# Editing a nanobody against a Eubacteriales response regulator

A lysine on a helix marks this site on a response regulator transcription factor from Eubacteriales, offering a binder both a positive charge and a long hydrocarbon stem.

Target sequence: MRRHILTIGIRGCLLNTLENTAQKEQVQIISQSSMETAEWLLAHRRFAVVICDLELFLQRTPNFLNEIRQQPPYIIVIGNAGTKYDWRVEDDADLFLSYQTPLSKLWAIITSALSSRADD

Starting nanobody (VHH): QVQLVQSGGGLVQAGGSLRLSCAASVRNASIIVIGWYRQAPGKQRELVADILGDGEKNYADSGKGRFTISRDNAKNTVYLQMNRLKPEDTAVYYCHAIYEGRRVGQAWGQGTQVTVSS

The predicted pose of the binder on its target:
């Protein structure tokens, strides 16, 4: 699997920090601000990791879910503490984190997901 | 594969102390981060403390200064020392690990009740 990360709705300092860290590690980040463009990309490209804002993830469509099932990336959803959602949403992603997650923890998880033993 | 077995917990008076233990059984995997969450009745599960593979520790504000996380690498065991306990600390405490096997996965311990009486 190529070392590509798709971000969906991740903005500001977090996105800048992720992009800087990924550049140092020779990892490509492709960033989208909408589910529609992310869905199109997932139909046409493979990603090892997807990082999606929770509020956008709640707007996911059956088509989005079908695309990720074809060649599943590791899916991290990041949201604000206290955001309510149907617990069944957790069946559609691999990991839920808060925006307050320290960068060191987040990057350790991303690095491990990119290095998945399935690539061996 | 990671399996987490918890011990410790129980009933304690306010101001008292408890130590929680979480023994990790690790097979064909490596732990990225391990620590504790807690859930009081009617509340969302919340992080208490965790420790990364490199030893970096993180604490939630609610227990900061009172709780200490530590790890014994030889025993593959993580401890949560909880001092100056308050009734607000009453919850079920869960050990949680994020690990890398074939994919990044999660494991939860069985949970242990901590009850702090006033």
């Amino acid at each position: 699997m190529r070392r590509h990360i798709l971000t969906i709705g991740i903005r500001g300092c977090l996105l800048n920090t992720l992009e800087n860290t990924a550049q140092k590690e020779q990892v490509q980040i492709i960033s989208q601000s909408s589910m529609e463009t992310a869905e199109w990309l997932l139909a046409h490209r493979r990603f090892a990791v997807v990082i999606c804002d929770l509020e956008l993830f709640l707007q996911r469509t059956p088509n989005f879910l079908n695309e990720i099932r074809q060649q599943p990336p590791y899916i991290i959803v990041i949201g604000n503490a206290g955001t309510k959602y149907d617990w069944r949403v957790e069946d559609d992603a691999d990991l839920f984190l808060s925006y307050q997650t320290p960068l060191s923890k987040l990057w350790a998880i991303i690095t491990s997901a990119l290095s998945s033993r399935a690539d061996d | 594969q990671v399996q987490l077995v918890q011990s410790g917990g129980g009933l304690v008076q306010a101001g008292g102390s408890l130590r929680l233990s979480c023994a990790a059984s690790v097979r064909n995997a490596s732990i990225i981060v391990i620590g504790w969450y807690r859930q009081a009745p009617g509340k969302q599960r919340e992080l208490v403390a965790d420790i990364l593979g490199d030893g970096e520790k993180n604490y939630a504000d609610s227990g900061k200064g009172r709780f200490t996380i530590s790890r014994d690498n030889a025993k593959n065991t993580v401890y949560l020392q909880m001092n100056r306990l308050k009734p607000e600390d009453t919850a079920v405490y869960y050990c949680h690990a994020i690990y890398e096997g074939r994919r990044v996965g999660q494991a939860w311990g069985q949970g242990t009740q901590v009850t702090v009486s006033s």

That lysine, target K105, meets V33 in the binder's CDR1 and D50 and L52 in its CDR2. CDR3 covers the target's Y74, D94, L95 and the helix around S112. Numbering is sequential along each chain and follows no antibody scheme. All structures and changes in binding here are computed predictions, with no measurement to confirm them. Each candidate edits the current lead, which at first is the starting nanobody.

## 1. I98V and R103Y

Binder I98 rests against target L95 and I109, and binder R103 forms a salt bridge with target D94. Together, I98V and R103Y are predicted to weaken binding greatly. No reliable pose emerges. Lost nonpolar bulk, the lost charge pair or both could be responsible.

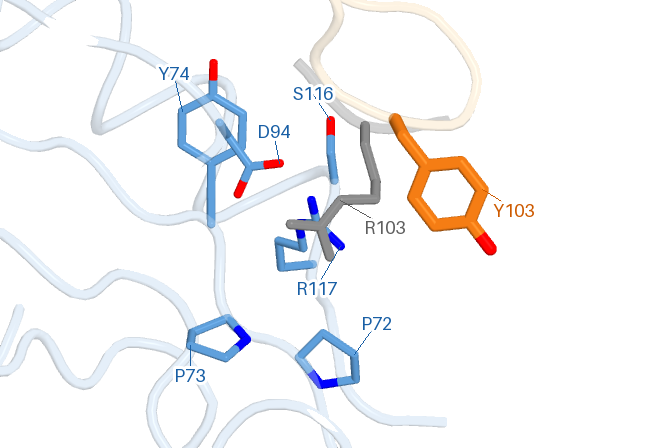
R103Y near target Y74, D94 and S116, with the old side chain gray, the new one orange and target residues blue. Dashes in these pictures mark polar contacts in a single prediction; the text goes by what most predictions agree on, which may be fewer bonds.

## 2. A29Y and I98Y

Tyrosines replace binder A29, which has no stable target contact, and I98, which lies on target L95 and I109. The candidate scores far below the current lead and cannot be placed with confidence. A ring may not fit the isoleucine's space, though A29Y could also contribute.

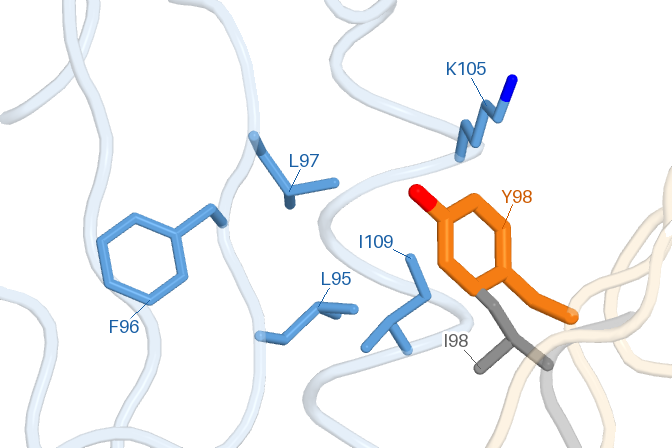
I98Y among target L95, L97, K105 and I109.

## 3. V33I

V33I adds one carbon to a binder side chain lying against target K105. This is predicted to diminish binding sharply. The pose becomes uncertain, perhaps because the space beside the lysine suits nothing larger than valine.

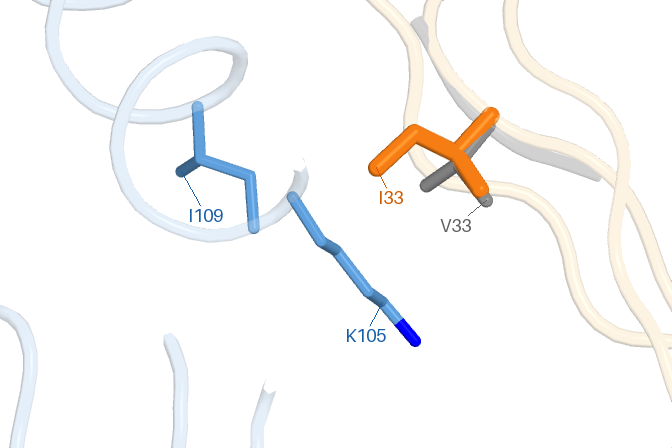
V33I beside target K105 and I109.

## 4. E56D

Binder E56 hydrogen-bonds to target S104, and E56D shortens it while keeping the charge. The result is inferior by the score. No dependable pose is found, but aspartate may simply fall short of the serine.

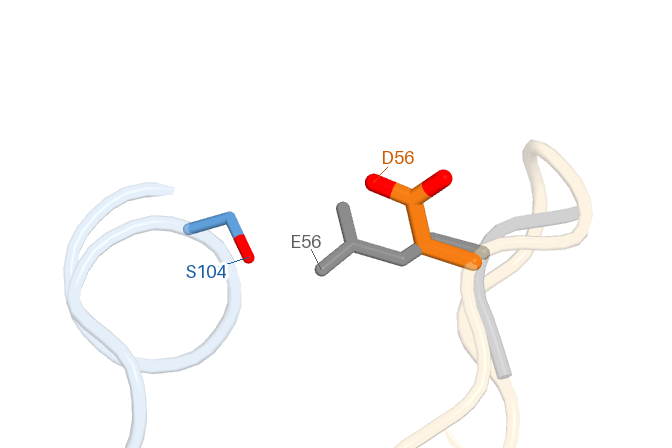
E56D beside target S104.

## 5. Q106E

Binder Q106 touches target L95 and hydrogen-bonds to the backbone of target D94. Q106E is predicted to boost binding and joins the current lead. Glutamate keeps the L95 contact but loses the hydrogen bond, so the contacts do not explain the gain.

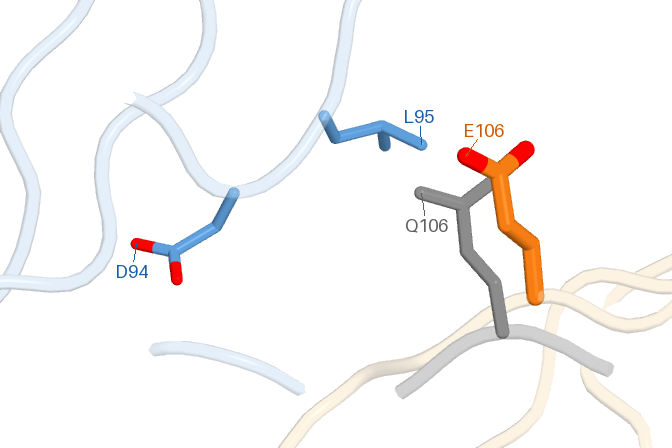
Q106E beside target D94 and L95.

## 6. E100Q and R102Y

In the current lead, E100 lies against target S112 and hydrogen-bonds to it and to S115, while binder R102 grazes target S116. With E100Q and R102Y, the candidate is far superior by the score, and both edits are kept.

Q100 stays against S112 and now bonds to its backbone, Y102 only brushes target S116 and R117, and binder R103 gains contact with target Y74. Unlike a carboxylate, an amide can donate a hydrogen bond to a backbone carbonyl, a plausible advantage that this pair of edits cannot isolate.

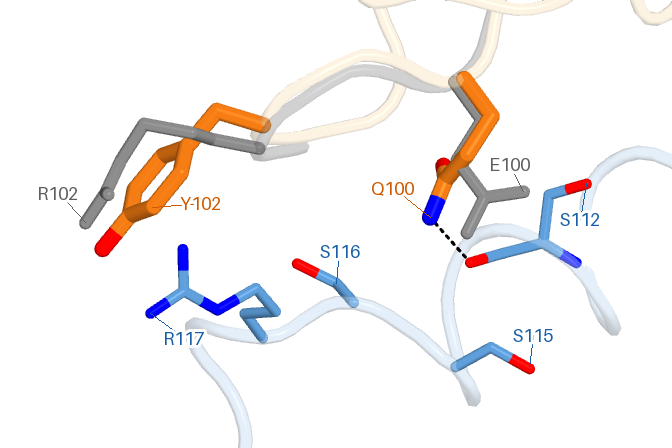
E100Q and R102Y near target S112, S115, S116 and R117.

## 7. L52F and E106Q

L52F enlarges the binder leucine covering target S104 and K105, and E106Q restores glutamine against target L95. Predicted binding weakens greatly, and the complex has no convincing arrangement. The ring may crowd the helix, and the reversal removes an earlier gain.

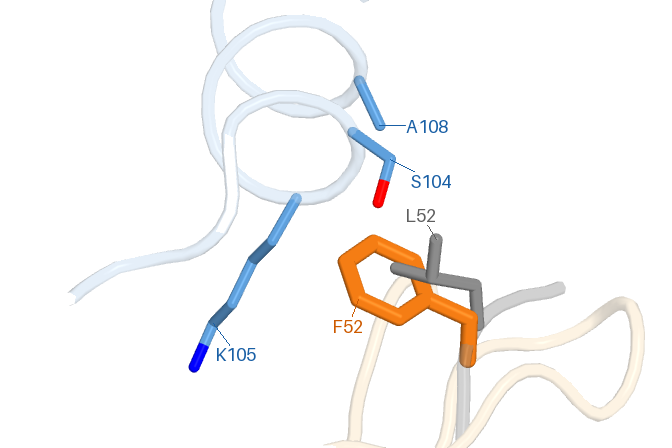
L52F near target S104, K105 and A108.

## 8. D50G

D50G removes the binder side chain that pairs with the charge of target K105. The candidate scores far below the current lead. Its placement is unreliable, which suggests that the salt bridge anchors CDR2, although glycine may also loosen the backbone.

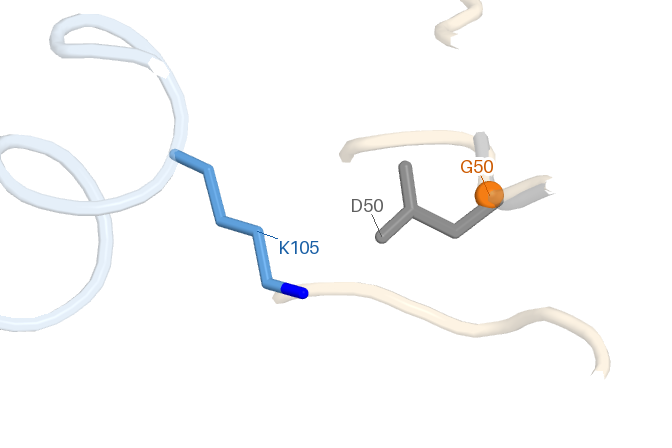
D50G and target K105, with the variant laid onto the earlier design's pose.

## 9. L52E and E56L

These edits swap two binder side chains: L52, which covers target S104 and K105, and E56, which hydrogen-bonds to S104. The swap is predicted to diminish binding severely.

E52 still touches both residues and bonds to S104 and the K105 backbone, L56 hardly reaches S104, and binder Q100 gains a bond to target S116. The new hydrogen bonds may not repay the cost of partly burying a charge and exposing a leucine.

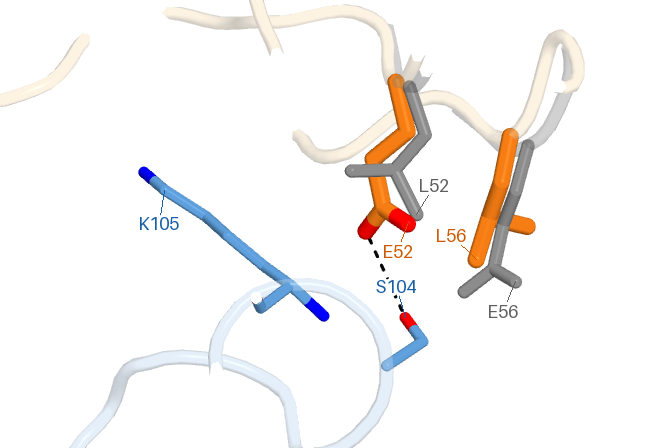
L52E and E56L beside target S104 and K105.

## 10. N58D and R103N

Binder N58 sits against target P102, while binder R103 leans on target Y74 and pairs with D94. Combining N58D and R103N gives a far inferior score. D58 keeps the proline contact, but N103 loses both partners and only skims target S116 and R117. That loss is the likelier cause, though the new charge at 58 may matter too.

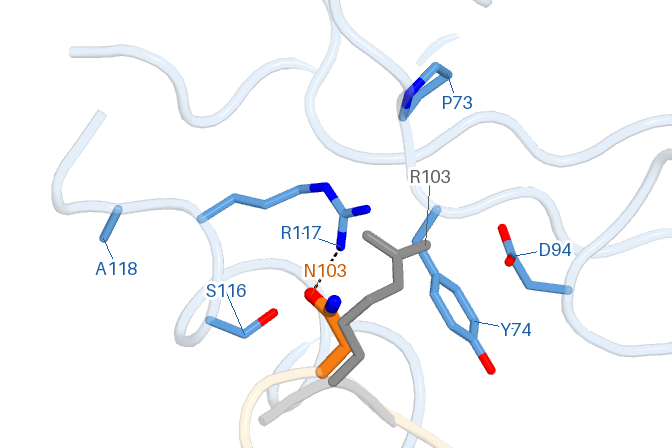
R103N near target Y74, D94, S116 and R117.

## 11. I98M

I98M places a longer, unbranched side chain where the binder meets target L95 and I109. This edit alone is predicted to weaken binding greatly, and it leaves no trustworthy pose. As the valine and tyrosine candidates also hint, the patch seems to need isoleucine's shape as well as its nonpolar character.

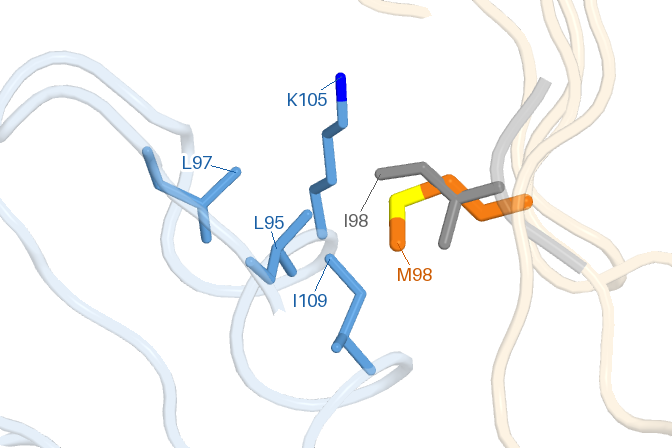
I98M among target L95, L97, K105 and I109.

## 12. V104I

Binder V104 nestles against target Y74, S112 and A113, with a backbone hydrogen bond to Y74. V104I scores far below the current lead. Isoleucine also reaches target I109, but the backbone bond disappears, binder Q100 loses its hold on S112, and binder R103 leaves Y74. The extra carbon probably displaces the loop.

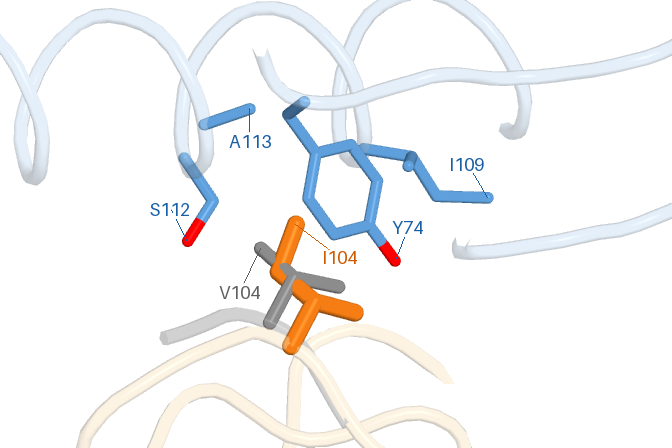
V104I among target Y74, I109, S112 and A113.

## 13. G105E

G105E gives a side chain to a binder glycine that just brushes target Y74. It is predicted to strengthen binding and is carried forward. Binder E105 makes no lasting target contact, so the contacts offer no explanation. An effect on loop shape or overall charge is possible.

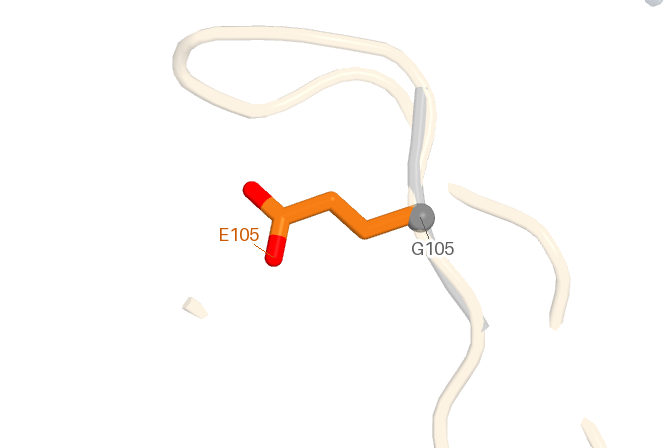
G105E, with no target residue close enough to be drawn.

## 14. N58V and V104I

N58V changes the binder residue on target P102, and V104I enlarges the one on target Y74, S112 and A113. The pair is far inferior by the score.

V58 still touches P102, I104 keeps the backbone bond to Y74 and adds target I109, and binder Y37 gains a hydrogen bond to target K105. Yet binder Q100 and R103 again lose their packing against S112 and Y74, which suggests that the same crowding recurs.

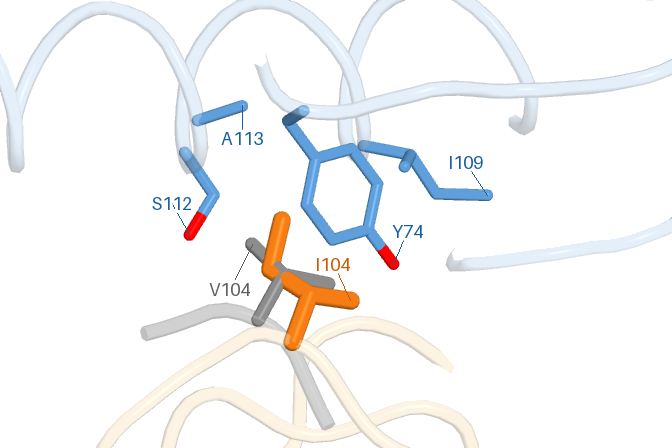
V104I with target Y74, I109, S112 and A113.

## 15. Y102R

Y102R restores arginine at a binder position that grazes target S116. Predicted binding is essentially unchanged, and the current lead keeps Y102. Arginine makes the same faint contact, which points to E100Q as the main source of the gain in candidate 6.

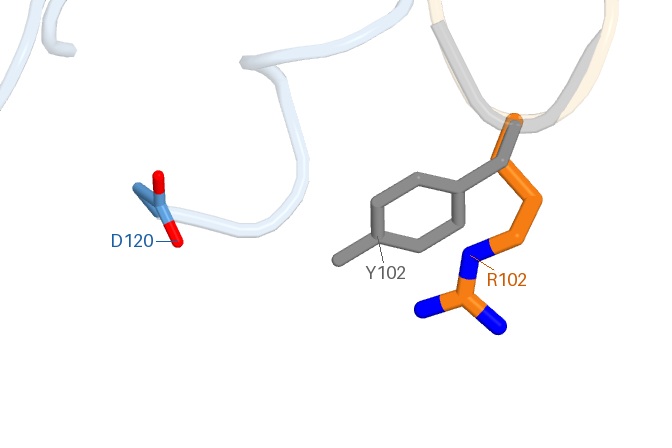
Y102R with target D120.

## 16. V33E

V33E puts an acid in place of the binder valine resting on target K105. The edit is predicted to diminish binding greatly, even though E33 keeps that contact and adds a salt bridge. As with isoleucine, size may be the problem, and a second acid may also repel binder D50.

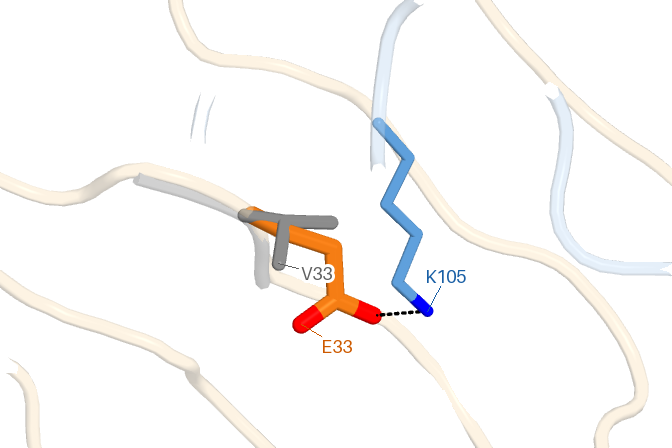
V33E beside target K105.

## 17. D50P and E106Q

D50P replaces the binder's charge partner for target K105, and E106Q returns glutamine to the contact with target L95. This candidate scores far below the current lead and has no well-defined pose. Proline cannot form the salt bridge and may distort the backbone, while E106Q probably adds to the loss.

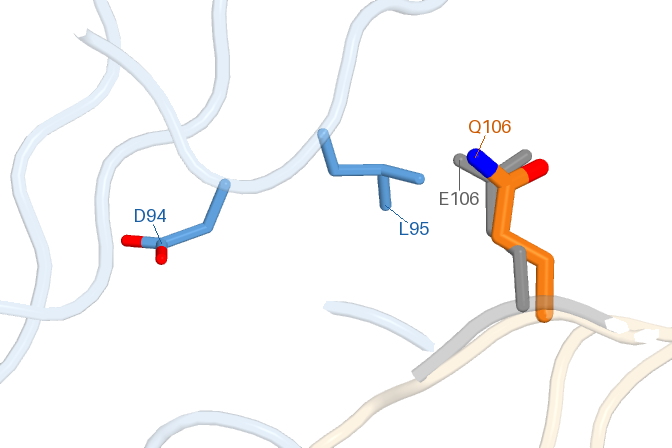
E106Q beside target D94 and L95.

## The resulting design

Candidate 13 is the best overall. It carries E100Q, R102Y, G105E and Q106E, scores far above the starting nanobody and has a confidently predicted interface.

Final sequence: QVQLVQSGGGLVQAGGSLRLSCAASVRNASIIVIGWYRQAPGKQRELVADILGDGEKNYADSGKGRFTISRDNAKNTVYLQMNRLKPEDTAVYYCHAIYQGYRVEEAWGQGTQVTVSS

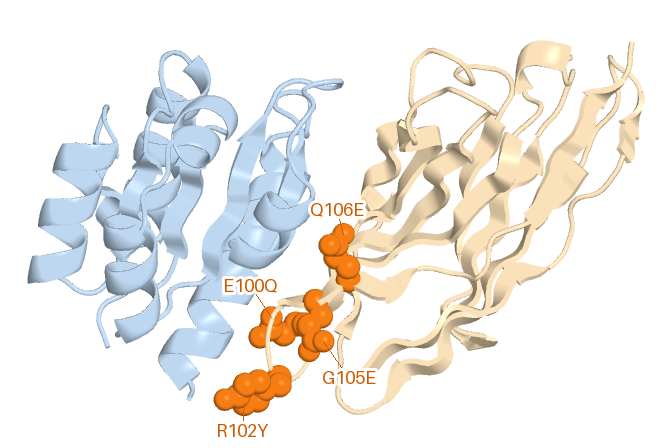
The whole final complex, with the target pale blue, the binder pale orange and side chains that differ from the start as orange spheres.

## What this target wants from a binder

Around target K105, the predictions favor one acid, binder D50, flanked by a small nonpolar V33 and an aliphatic L52. At binder position 56 they prefer glutamate to aspartate, probably for its reach to target S104. Binder I32 and N58 extend the interface along the target helix and onto P102, though neither is tested alone.

In CDR3, they favor closely fitted branched side chains: I98 on target L95 and I109, and V104 between target Y74 and the helix. The preferred polar residues appear to be an amide at 100 for the backbone of target S112 and an arginine at 103 for target D94 and Y74. Glutamates at binder positions 105 and 106 help for unclear reasons, and 102 accepts tyrosine or arginine.

The predictions disfavor enlarging binder V33 or V104, reshaping I98, and any candidate that removes either salt-bridging side chain. An added contact is no sure gain here, especially when it buries a charge or costs its neighbors their own contacts.